User: The target is small ribosomal subunit protein uS15c.

Target sequence: MKKKGGRKIFGFMVKEEKEENRGSVEFQVFSFTNKIRRLASHLELHKKDFSSERGLRRLLGKRQRLLAYLAKKNRVRYKKLISQLDIREK

Starting antibody Fv, numbered sequentially along each chain: VH: QVQLVQSGAEVKKPGASVKVSCKAFGYTFIYHVLHWVRQAPGQGLEWVGWILPYDGNTRYAQKFQGRVTMTRDTSISTAYMELSRLRSDDTAVYYCARPPNVLILSPGSWGQGTMVTVSS VL: DIQMTQSPSSVSASVGDRVTIACQASQYVRNYVNWYQQRPGKAPQLLIYAANRLQSGVPSRFSGSGSGTDFTLTINSLQPEDFATYYCQQHYDSPFTFGGGTKLEIK

The two are predicted to dock like this:
């Protein structure tokens, strides 16, 4: 399990932990939510920053896909997460 | 359940300063712009300025530039507006307000207002 | 600065009437217009944002329309609690100016 094997195993562990760890999904949604809120407040003050507006839409899309995945996989965790982060359902 | 709670009424003499506070509840304080708006008795609403608590950046209406300072303390989720060299025509109710944000479907909310009376 | 010209300055109406309040921006403001209701002695409350979106908890008899420079607040079937002052506001460019207000009085 030295250098090359360790890196391959480490990469595999990180990927599996991310995809199989339900806390990892919540962490990603949390991270996106923080970025979304910061960018939205920036856009309240800079209404003509279309590059940032495009970035916000991309982040919203990424978060939505994770939320949809979680809602399908575990409704209880989904409801808890959106309540904890104060994310409004559409 | 967004709530903005402001400090109590103040009576000041001309030439003095006043500092009004606005404590935020029910949301993440640093991610939402706060506006200050005033209303003289019997008059309409007048925008004073905004502060972004994330970095403390501000913008003031030109008529208040040089007399108003908006600050915040993120550790207690509180914004402040200080107005100096008060005149009798600064008598008004001062409101803090969080605007809605359509991009994230964020609701708006207003504080209850703080009456500032400037009399000689 | 973008001026918001609100009309009429006052209107008398009866319970059950339909009332329309207009707001015109001196420059293009896209849909960045809010409408507020202020009851006597109280803080303003948001009714409409983004020109036509109803704030949560606002009755459906309120509606907003418009984009660009011309905006309208409509109240269908007035209720006793609707007698208040109404303000438009643009938040497209700083300073974020308000209209002069429309006082809606009982006839």

Advisor: All structures and binding effects here are computed from modelled interfaces, not measured.

User: Is the heavy-chain proline 99 to arginine mutant expected to keep, gain or lose binding?

Advisor: It is expected to keep it, so the starting design remains the running best. Proline only grazes target Glu44, whereas arginine lies against it and forms a salt bridge. It also comes close to target Lys47, and that repulsion may cancel the benefit.

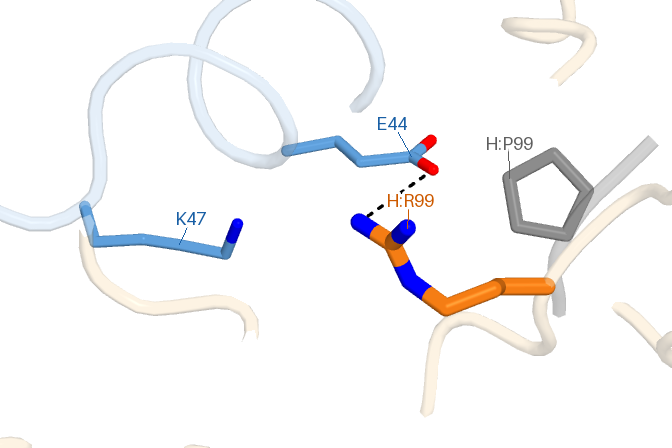
Heavy-chain proline 99 to arginine beside target Glu44 and Lys47, with the old side chain gray, the new one orange and target residues blue. Throughout, dashed lines are the polar contacts of just the one model drawn; only those that persist from model to model count as bonds in the text.

User: Are heavy-chain leucine 52 to lysine and proline 99 to histidine together likely to hurt the interaction?

Advisor: No, they are predicted to help, and this mutant becomes the running best. Lysine rests on target Leu45 as leucine did, while histidine finds no lasting partner. The backbone of heavy-chain Leu105 gains a hydrogen bond to target Arg88, but the contacts at the edited positions don't explain the improvement.

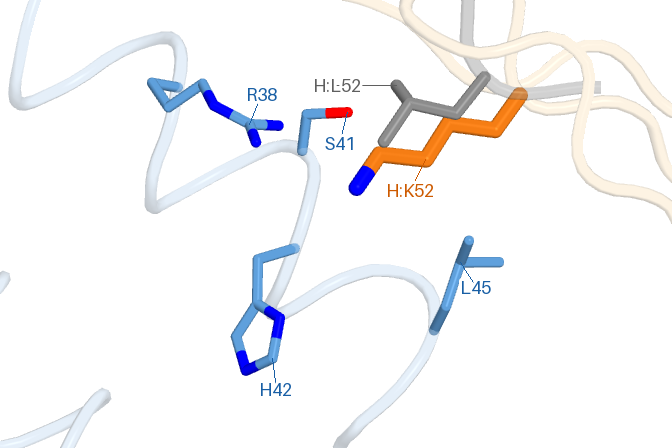
Heavy-chain leucine 52 to lysine, with target Arg38, Ser41, His42 and Leu45.

User: Rank heavy-chain asparagine 101 to tyrosine against the running best: which binds more strongly?

Advisor: Neither; they are predicted to be about equal, and the edit is not kept. Asparagine skims target Ala40 and Glu44, while the larger ring reaches target Ala40, Leu43 and Leu56. Heavy-chain Leu103 and Ile104 add contacts too, so the contacts leave the flat result unexplained.

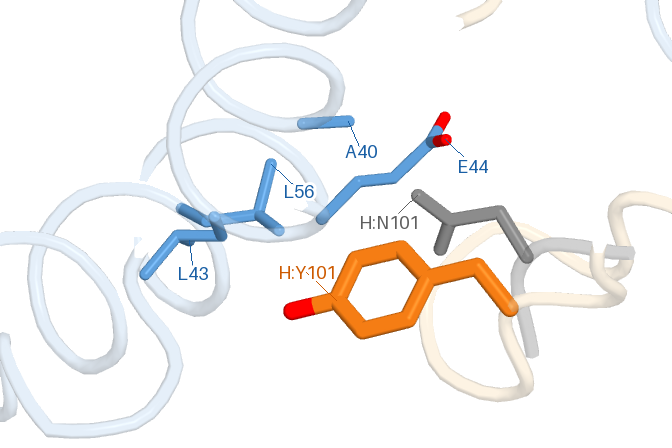
Heavy-chain asparagine 101 to tyrosine, with target Ala40, Leu43, Glu44 and Leu56.

User: Is the mutant with light-chain tyrosine 32 to histidine and tyrosine 92 to leucine worse than the running best?

Advisor: No, their predicted binding is comparable, and the running best stands. Histidine still meets target Lys47, while leucine keeps target Lys48 but lets go of Lys47. Light-chain Arg30 loses its salt bridge to target Glu53, perhaps offset by gains such as a hydrogen bond from heavy-chain Tyr31 to target Asn34.

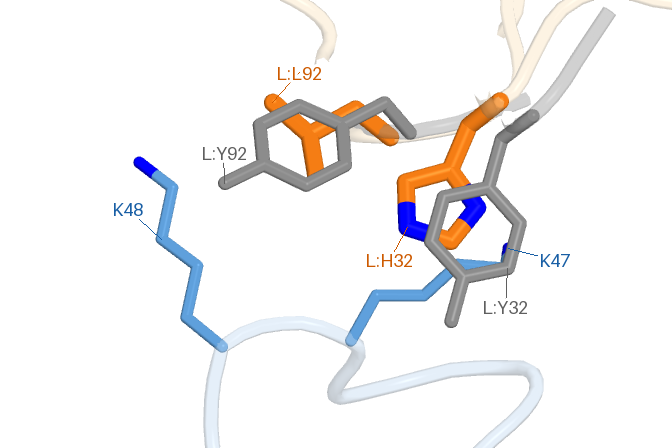
Light-chain tyrosine 92 to leucine and tyrosine 32 to histidine, with target Lys47 and Lys48.

User: Does heavy-chain tyrosine 31 to phenylalanine do anything to binding at all?

Advisor: Not really; it is computed to be neutral, so tyrosine stays. Phenylalanine keeps the packing against target Arg37 and Arg38 and adds Asn34, although heavy-chain Leu105 loses its hydrogen bond to target Arg88. The hydroxyl appears dispensable.

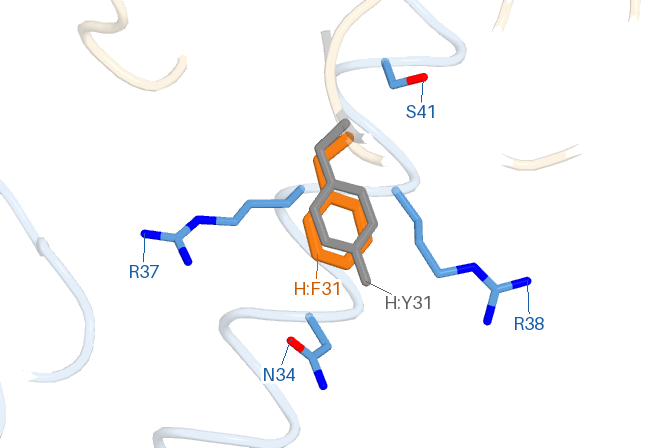
Heavy-chain tyrosine 31 to phenylalanine, with target Asn34, Arg37 and Arg38.

User: Say whether heavy-chain tyrosine 31 to leucine with tyrosine 54 to tryptophan raises binding.

Advisor: It doesn't; it lowers predicted binding, and both edits are dropped. Leucine still touches target Arg37 and Arg38, but tryptophan hardly reaches Arg38, where tyrosine was packed. Aromatic rings suit the flat end of an arginine, so losing ring contact at either position may be the cost.

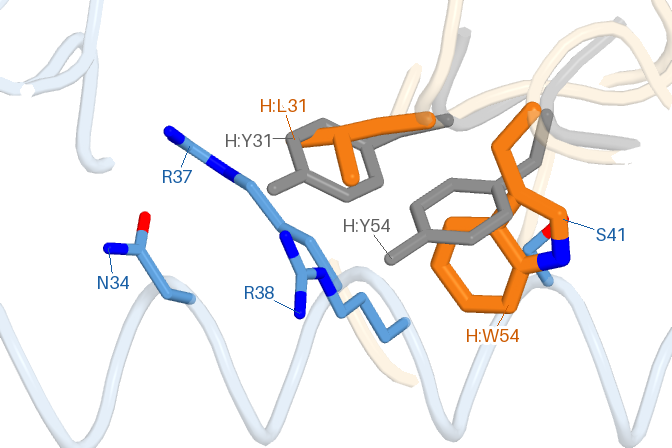
Heavy-chain tyrosine 31 to leucine and tyrosine 54 to tryptophan, with target Arg37 and Arg38.

User: Take heavy-chain tyrosine 31 to arginine and tyrosine 54 to glycine, plus light-chain tyrosine 32 to leucine and tyrosine 92 to lysine. Should this mutant keep, gain or lose binding?

Advisor: It is expected to lose a great deal and is discarded. The tyrosines lay against target Arg37, Arg38, Lys47 and Lys48. The mutant cannot be placed reliably, so its contacts are unknown, but removing rings and adding positive charge plausibly suits this basic surface poorly.

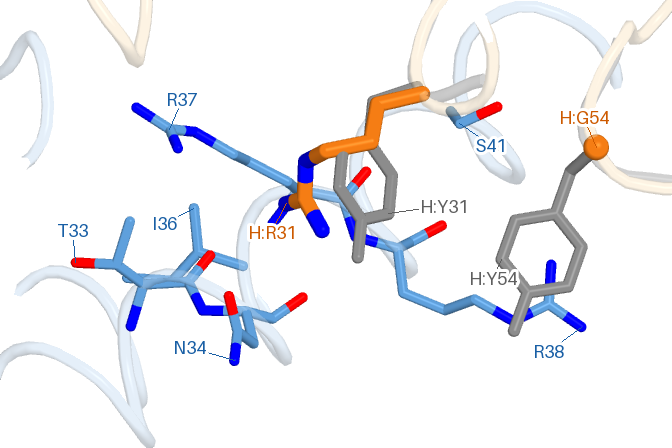
Heavy-chain tyrosine 31 to arginine and tyrosine 54 to glycine, overlaid on the earlier design's pose near target Asn34, Arg37 and Arg38.

User: Are light-chain tyrosine 32 to histidine and phenylalanine 96 to arginine likely to hurt the interaction?

Advisor: Yes, they are predicted to hurt it, and neither is kept. Histidine preserves the contact with target Lys47. Phenylalanine brushed target Glu44 and Lys47, while arginine hydrogen-bonds to the Glu44 backbone. Since the histidine was tolerated in an earlier pair, positive charge near Lys47 is the likelier cause, though it is not isolated.

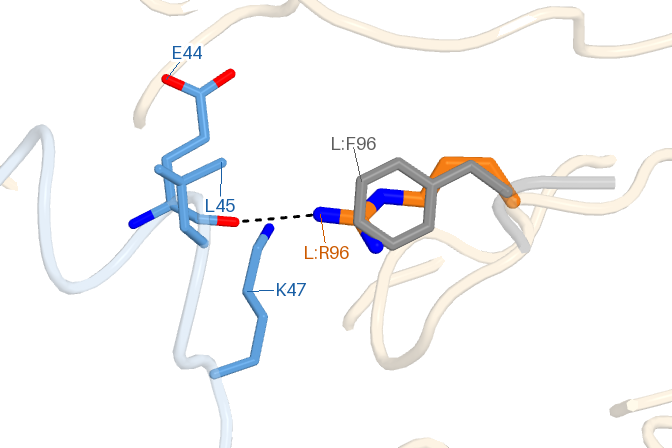
Light-chain phenylalanine 96 to arginine, with target Glu44, Leu45 and Lys47.

User: Rank heavy-chain tryptophan 50 to valine plus lysine 52 to threonine against the running best: which binds more strongly?

Advisor: Neither; they look equivalent as modelled, so nothing is carried forward. Both old side chains rested on target Leu45. Valine still does, while threonine only skims it and target Ser41. Heavy-chain Arg59 now meets Leu45 and hydrogen-bonds to its backbone, which may compensate.

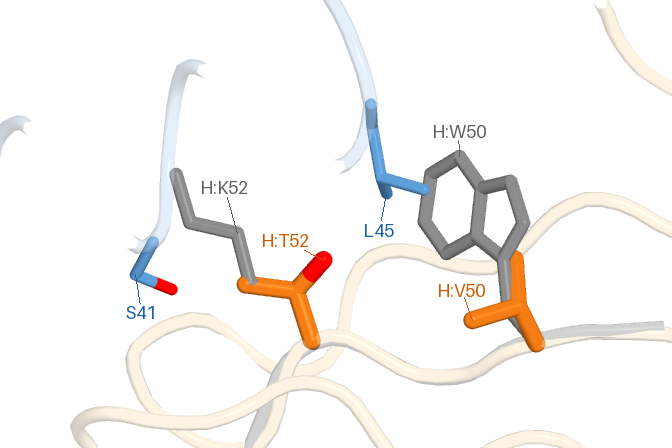
Heavy-chain lysine 52 to threonine and tryptophan 50 to valine near target Ser41 and Leu45, with the old binder overlaid on the new pose.

User: Is the light-chain histidine 91 to aspartate mutant worse at binding than the running best?

Advisor: No, it is predicted to be better and becomes the running best. The residue's backbone keeps its hydrogen bond to target Lys47, while its side chain trades a hydrogen bond for a salt bridge to that lysine. Heavy-chain Leu103 also gains target Leu43 and Glu53. This edit stands alone, so the gain belongs to it, probably through charge pairing.

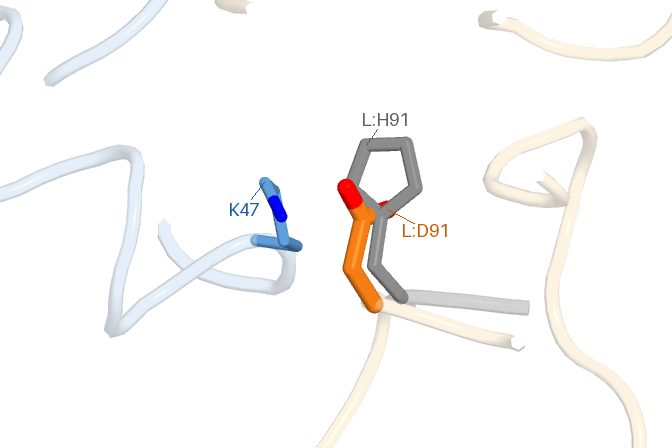
Light-chain histidine 91 to aspartate, with target Lys47.

User: Does heavy-chain lysine 52 to phenylalanine, with light-chain tyrosine 32 to lysine, tyrosine 92 to aspartate and aspartate 93 to asparagine, do anything to binding?

Advisor: Yes, it greatly weakens predicted binding, and the mutant is dropped. Phenylalanine leaves target Leu45 for Arg38 and Ser41. The salt bridge to target Lys48 shifts from light-chain position 93 to 92, and light-chain Arg30 loses its bridge to target Glu53. Target Lys47 loses both neighbouring rings and faces another lysine, which may contribute.

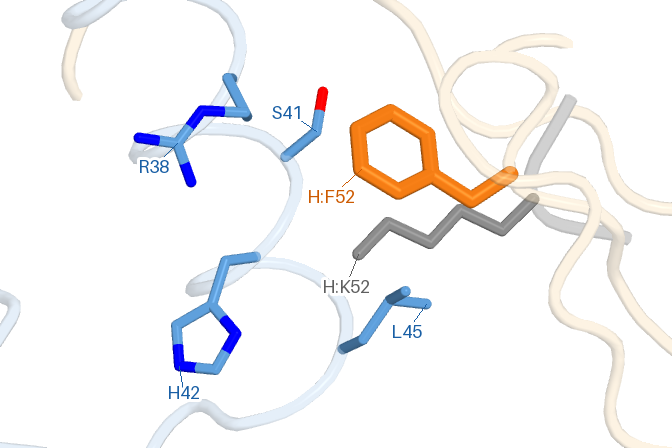
Heavy-chain lysine 52 to phenylalanine, with target Arg38, Ser41, His42 and Leu45.

User: Say whether heavy-chain histidine 32 to tyrosine, histidine 99 to leucine, asparagine 101 to tyrosine and leucine 105 to glutamate together raise binding.

Advisor: They do in the prediction, and all join the running best. Heavy-chain Glu105 forms a salt bridge with target Arg88, replacing a backbone hydrogen bond. Heavy-chain Tyr101 exchanges a hydrogen bond to the target Ala40 backbone for packing against Ala40, Leu43 and Lys47. Heavy-chain Tyr32 and Leu99 make only glancing contact, while heavy-chain His35 gains a hydrogen bond to target Glu44. The new charge pair is a plausible contributor, as tyrosine alone was neutral earlier, but no edit can take sole credit.

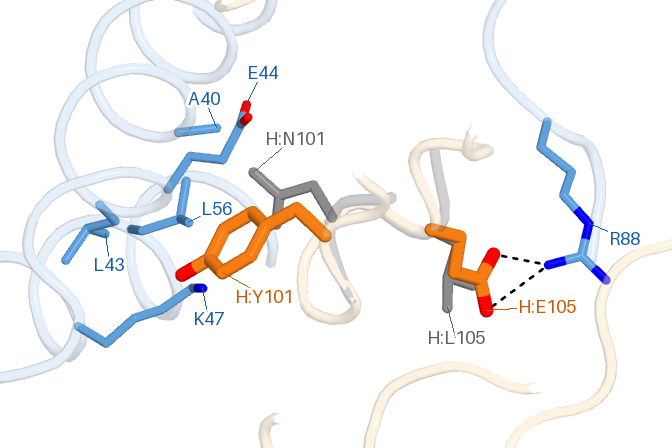
Heavy-chain asparagine 101 to tyrosine and leucine 105 to glutamate, with target Ala40, Leu43, Lys47 and Arg88.

User: Is the heavy-chain serine 106 to leucine mutant expected to keep, gain or lose binding?

Advisor: It is expected to keep it, and serine stays. Serine has no stable partner, and leucine only grazes target Glu44. Heavy-chain Tyr101 gains contact with that glutamate as heavy-chain His35 loses its hydrogen bond to it, possibly an even trade.

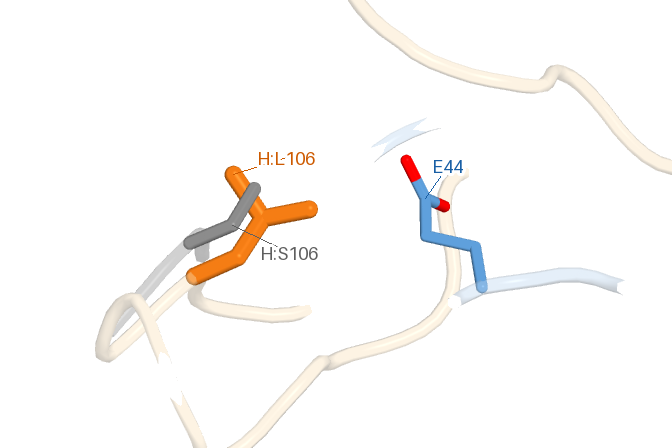
Heavy-chain serine 106 to leucine, with target Glu44.

User: Are heavy-chain valine 33 to arginine, tyrosine 54 to tryptophan and tyrosine 101 to phenylalanine, plus light-chain aspartate 91 to tyrosine, likely to hurt the interaction?

Advisor: Yes, the predicted loss is large, so the running best stands. No trustworthy arrangement of the complex emerges, leaving the new contacts unknown. Removing the aspartate paired with target Lys47 may matter, as may putting a long arginine where valine fitted against target Glu44 and Leu45.

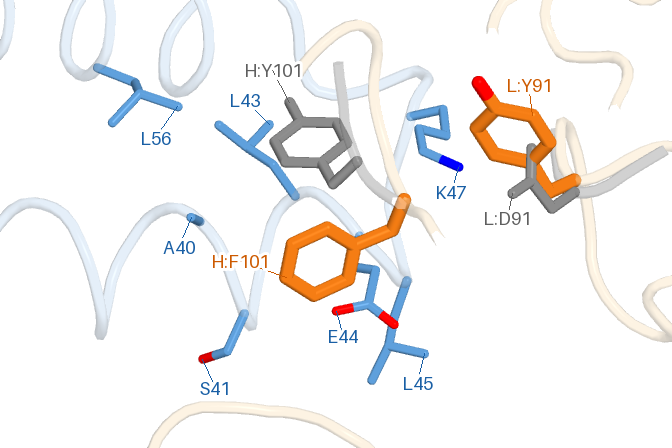
Heavy-chain tyrosine 101 to phenylalanine and light-chain aspartate 91 to tyrosine, overlaid on the earlier design's pose near target Ala40, Leu43 and Lys47.

User: Rank heavy-chain tyrosine 31 to arginine and leucine 99 to lysine, plus light-chain aspartate 91 to glutamate and phenylalanine 96 to asparagine, against the running best.

Advisor: The running best is predicted to bind far more strongly and is retained. Arginine puts like charge beside target Arg37, and heavy-chain positions 31 and 54 both lose their packing against target Arg38. Asparagine gives up phenylalanine's contact with target Leu45. These look more costly than the glutamate, which preserves the bridge to target Lys47, or the lysine, which skims target Glu44 as leucine did.

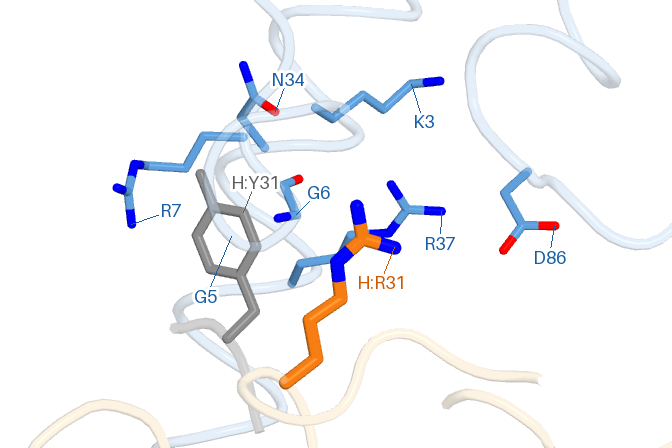
Heavy-chain tyrosine 31 to arginine, with target residues including Arg7, Asn34 and Arg37.

User: Is the mutant with heavy-chain histidine 35 to tryptophan and leucine 103 to glutamate worse than the running best?

Advisor: Yes, its computed binding is worse, and it is set aside. Tryptophan touches target Leu45 but forfeits histidine's hydrogen bond to target Glu44. Leucine lay against target Glu53 and Leu56; glutamate keeps Leu56 and bridges to target Arg57, but brings like charge near Glu53. Either that repulsion or the lost hydrogen bond could outweigh the new bridge.

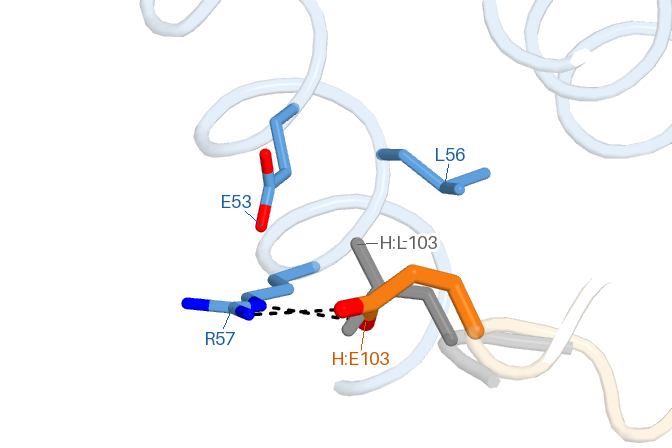
Heavy-chain leucine 103 to glutamate, with target Glu53, Leu56 and Arg57.

User: Does heavy-chain isoleucine 104 to proline do anything to binding at all?

Advisor: Yes, it weakens predicted binding, so isoleucine stays. The contact moves from target Ala40 to Ile36. On either side, heavy-chain Leu103 loses target Glu53 and heavy-chain Glu105 loses its salt bridge to target Arg88. Proline's constrained backbone probably reshapes this CDR-H3 loop.

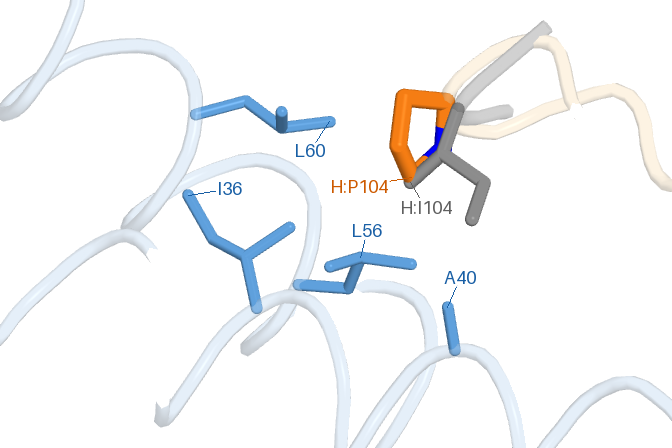
Heavy-chain isoleucine 104 to proline, with target Ile36, Ala40, Leu56 and Leu60.

User: Which design is best overall?

Advisor: The overall best is: VH: QVQLVQSGAEVKKPGASVKVSCKAFGYTFIYYVLHWVRQAPGQGLEWVGWIKPYDGNTRYAQKFQGRVTMTRDTSISTAYMELSRLRSDDTAVYYCARLPYVLIESPGSWGQGTMVTVSS VL: DIQMTQSPSSVSASVGDRVTIACQASQYVRNYVNWYQQRPGKAPQLLIYAANRLQSGVPSRFSGSGSGTDFTLTINSLQPEDFATYYCQQDYDSPFTFGGGTKLEIK

It differs from the start by heavy-chain Tyr32, Lys52, Leu99, Tyr101 and Glu105, and light-chain Asp91. It is predicted to bind far better, with a confidently modelled interface.

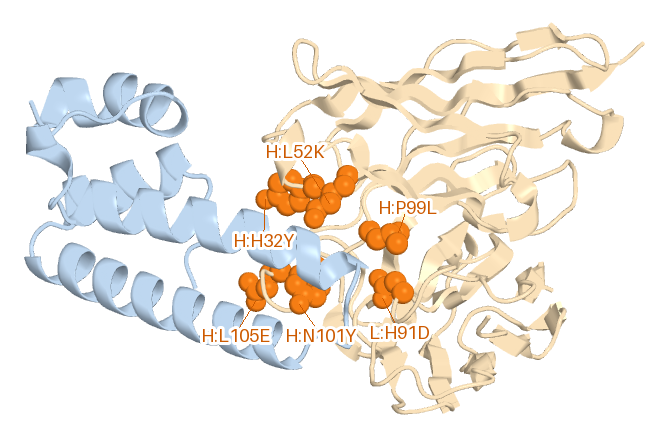
The whole final complex, with the target pale blue, the binder pale orange and side chains that differ from the start as orange spheres.

User: What does this target want from a binder?

Advisor: The predictions favor acidic side chains placed against the target's basic ones. The clearest case is light-chain Asp91 at target Lys47. Heavy-chain Glu105 at target Arg88 and light-chain Asp93 at target Lys48 fit the pattern, though neither is isolated.

They also favor aromatic rings at heavy-chain positions 31 and 54, against target Arg37 and Arg38. Light-chain Tyr32 and Tyr92 cover the target's lysines, although histidine and leucine together serve about as well.

Largely nonpolar side chains suit the helical surface: heavy-chain Tyr101, Leu103 and Ile104 cover target Ala40, Leu43 and Leu56, while heavy-chain Val33 and Trp50 and light-chain Phe96 surround target Leu45. Heavy-chain positions 50 and 52 tolerate smaller residues, and heavy-chain His35 supplies a polar partner for target Glu44.

The predictions disfavor proline at heavy-chain position 104. With less certainty, since these edits come in groups, they also argue against stripping several rings at once, adding positive charge beside target Arg37 or Lys47, and putting an acid beside target Glu53.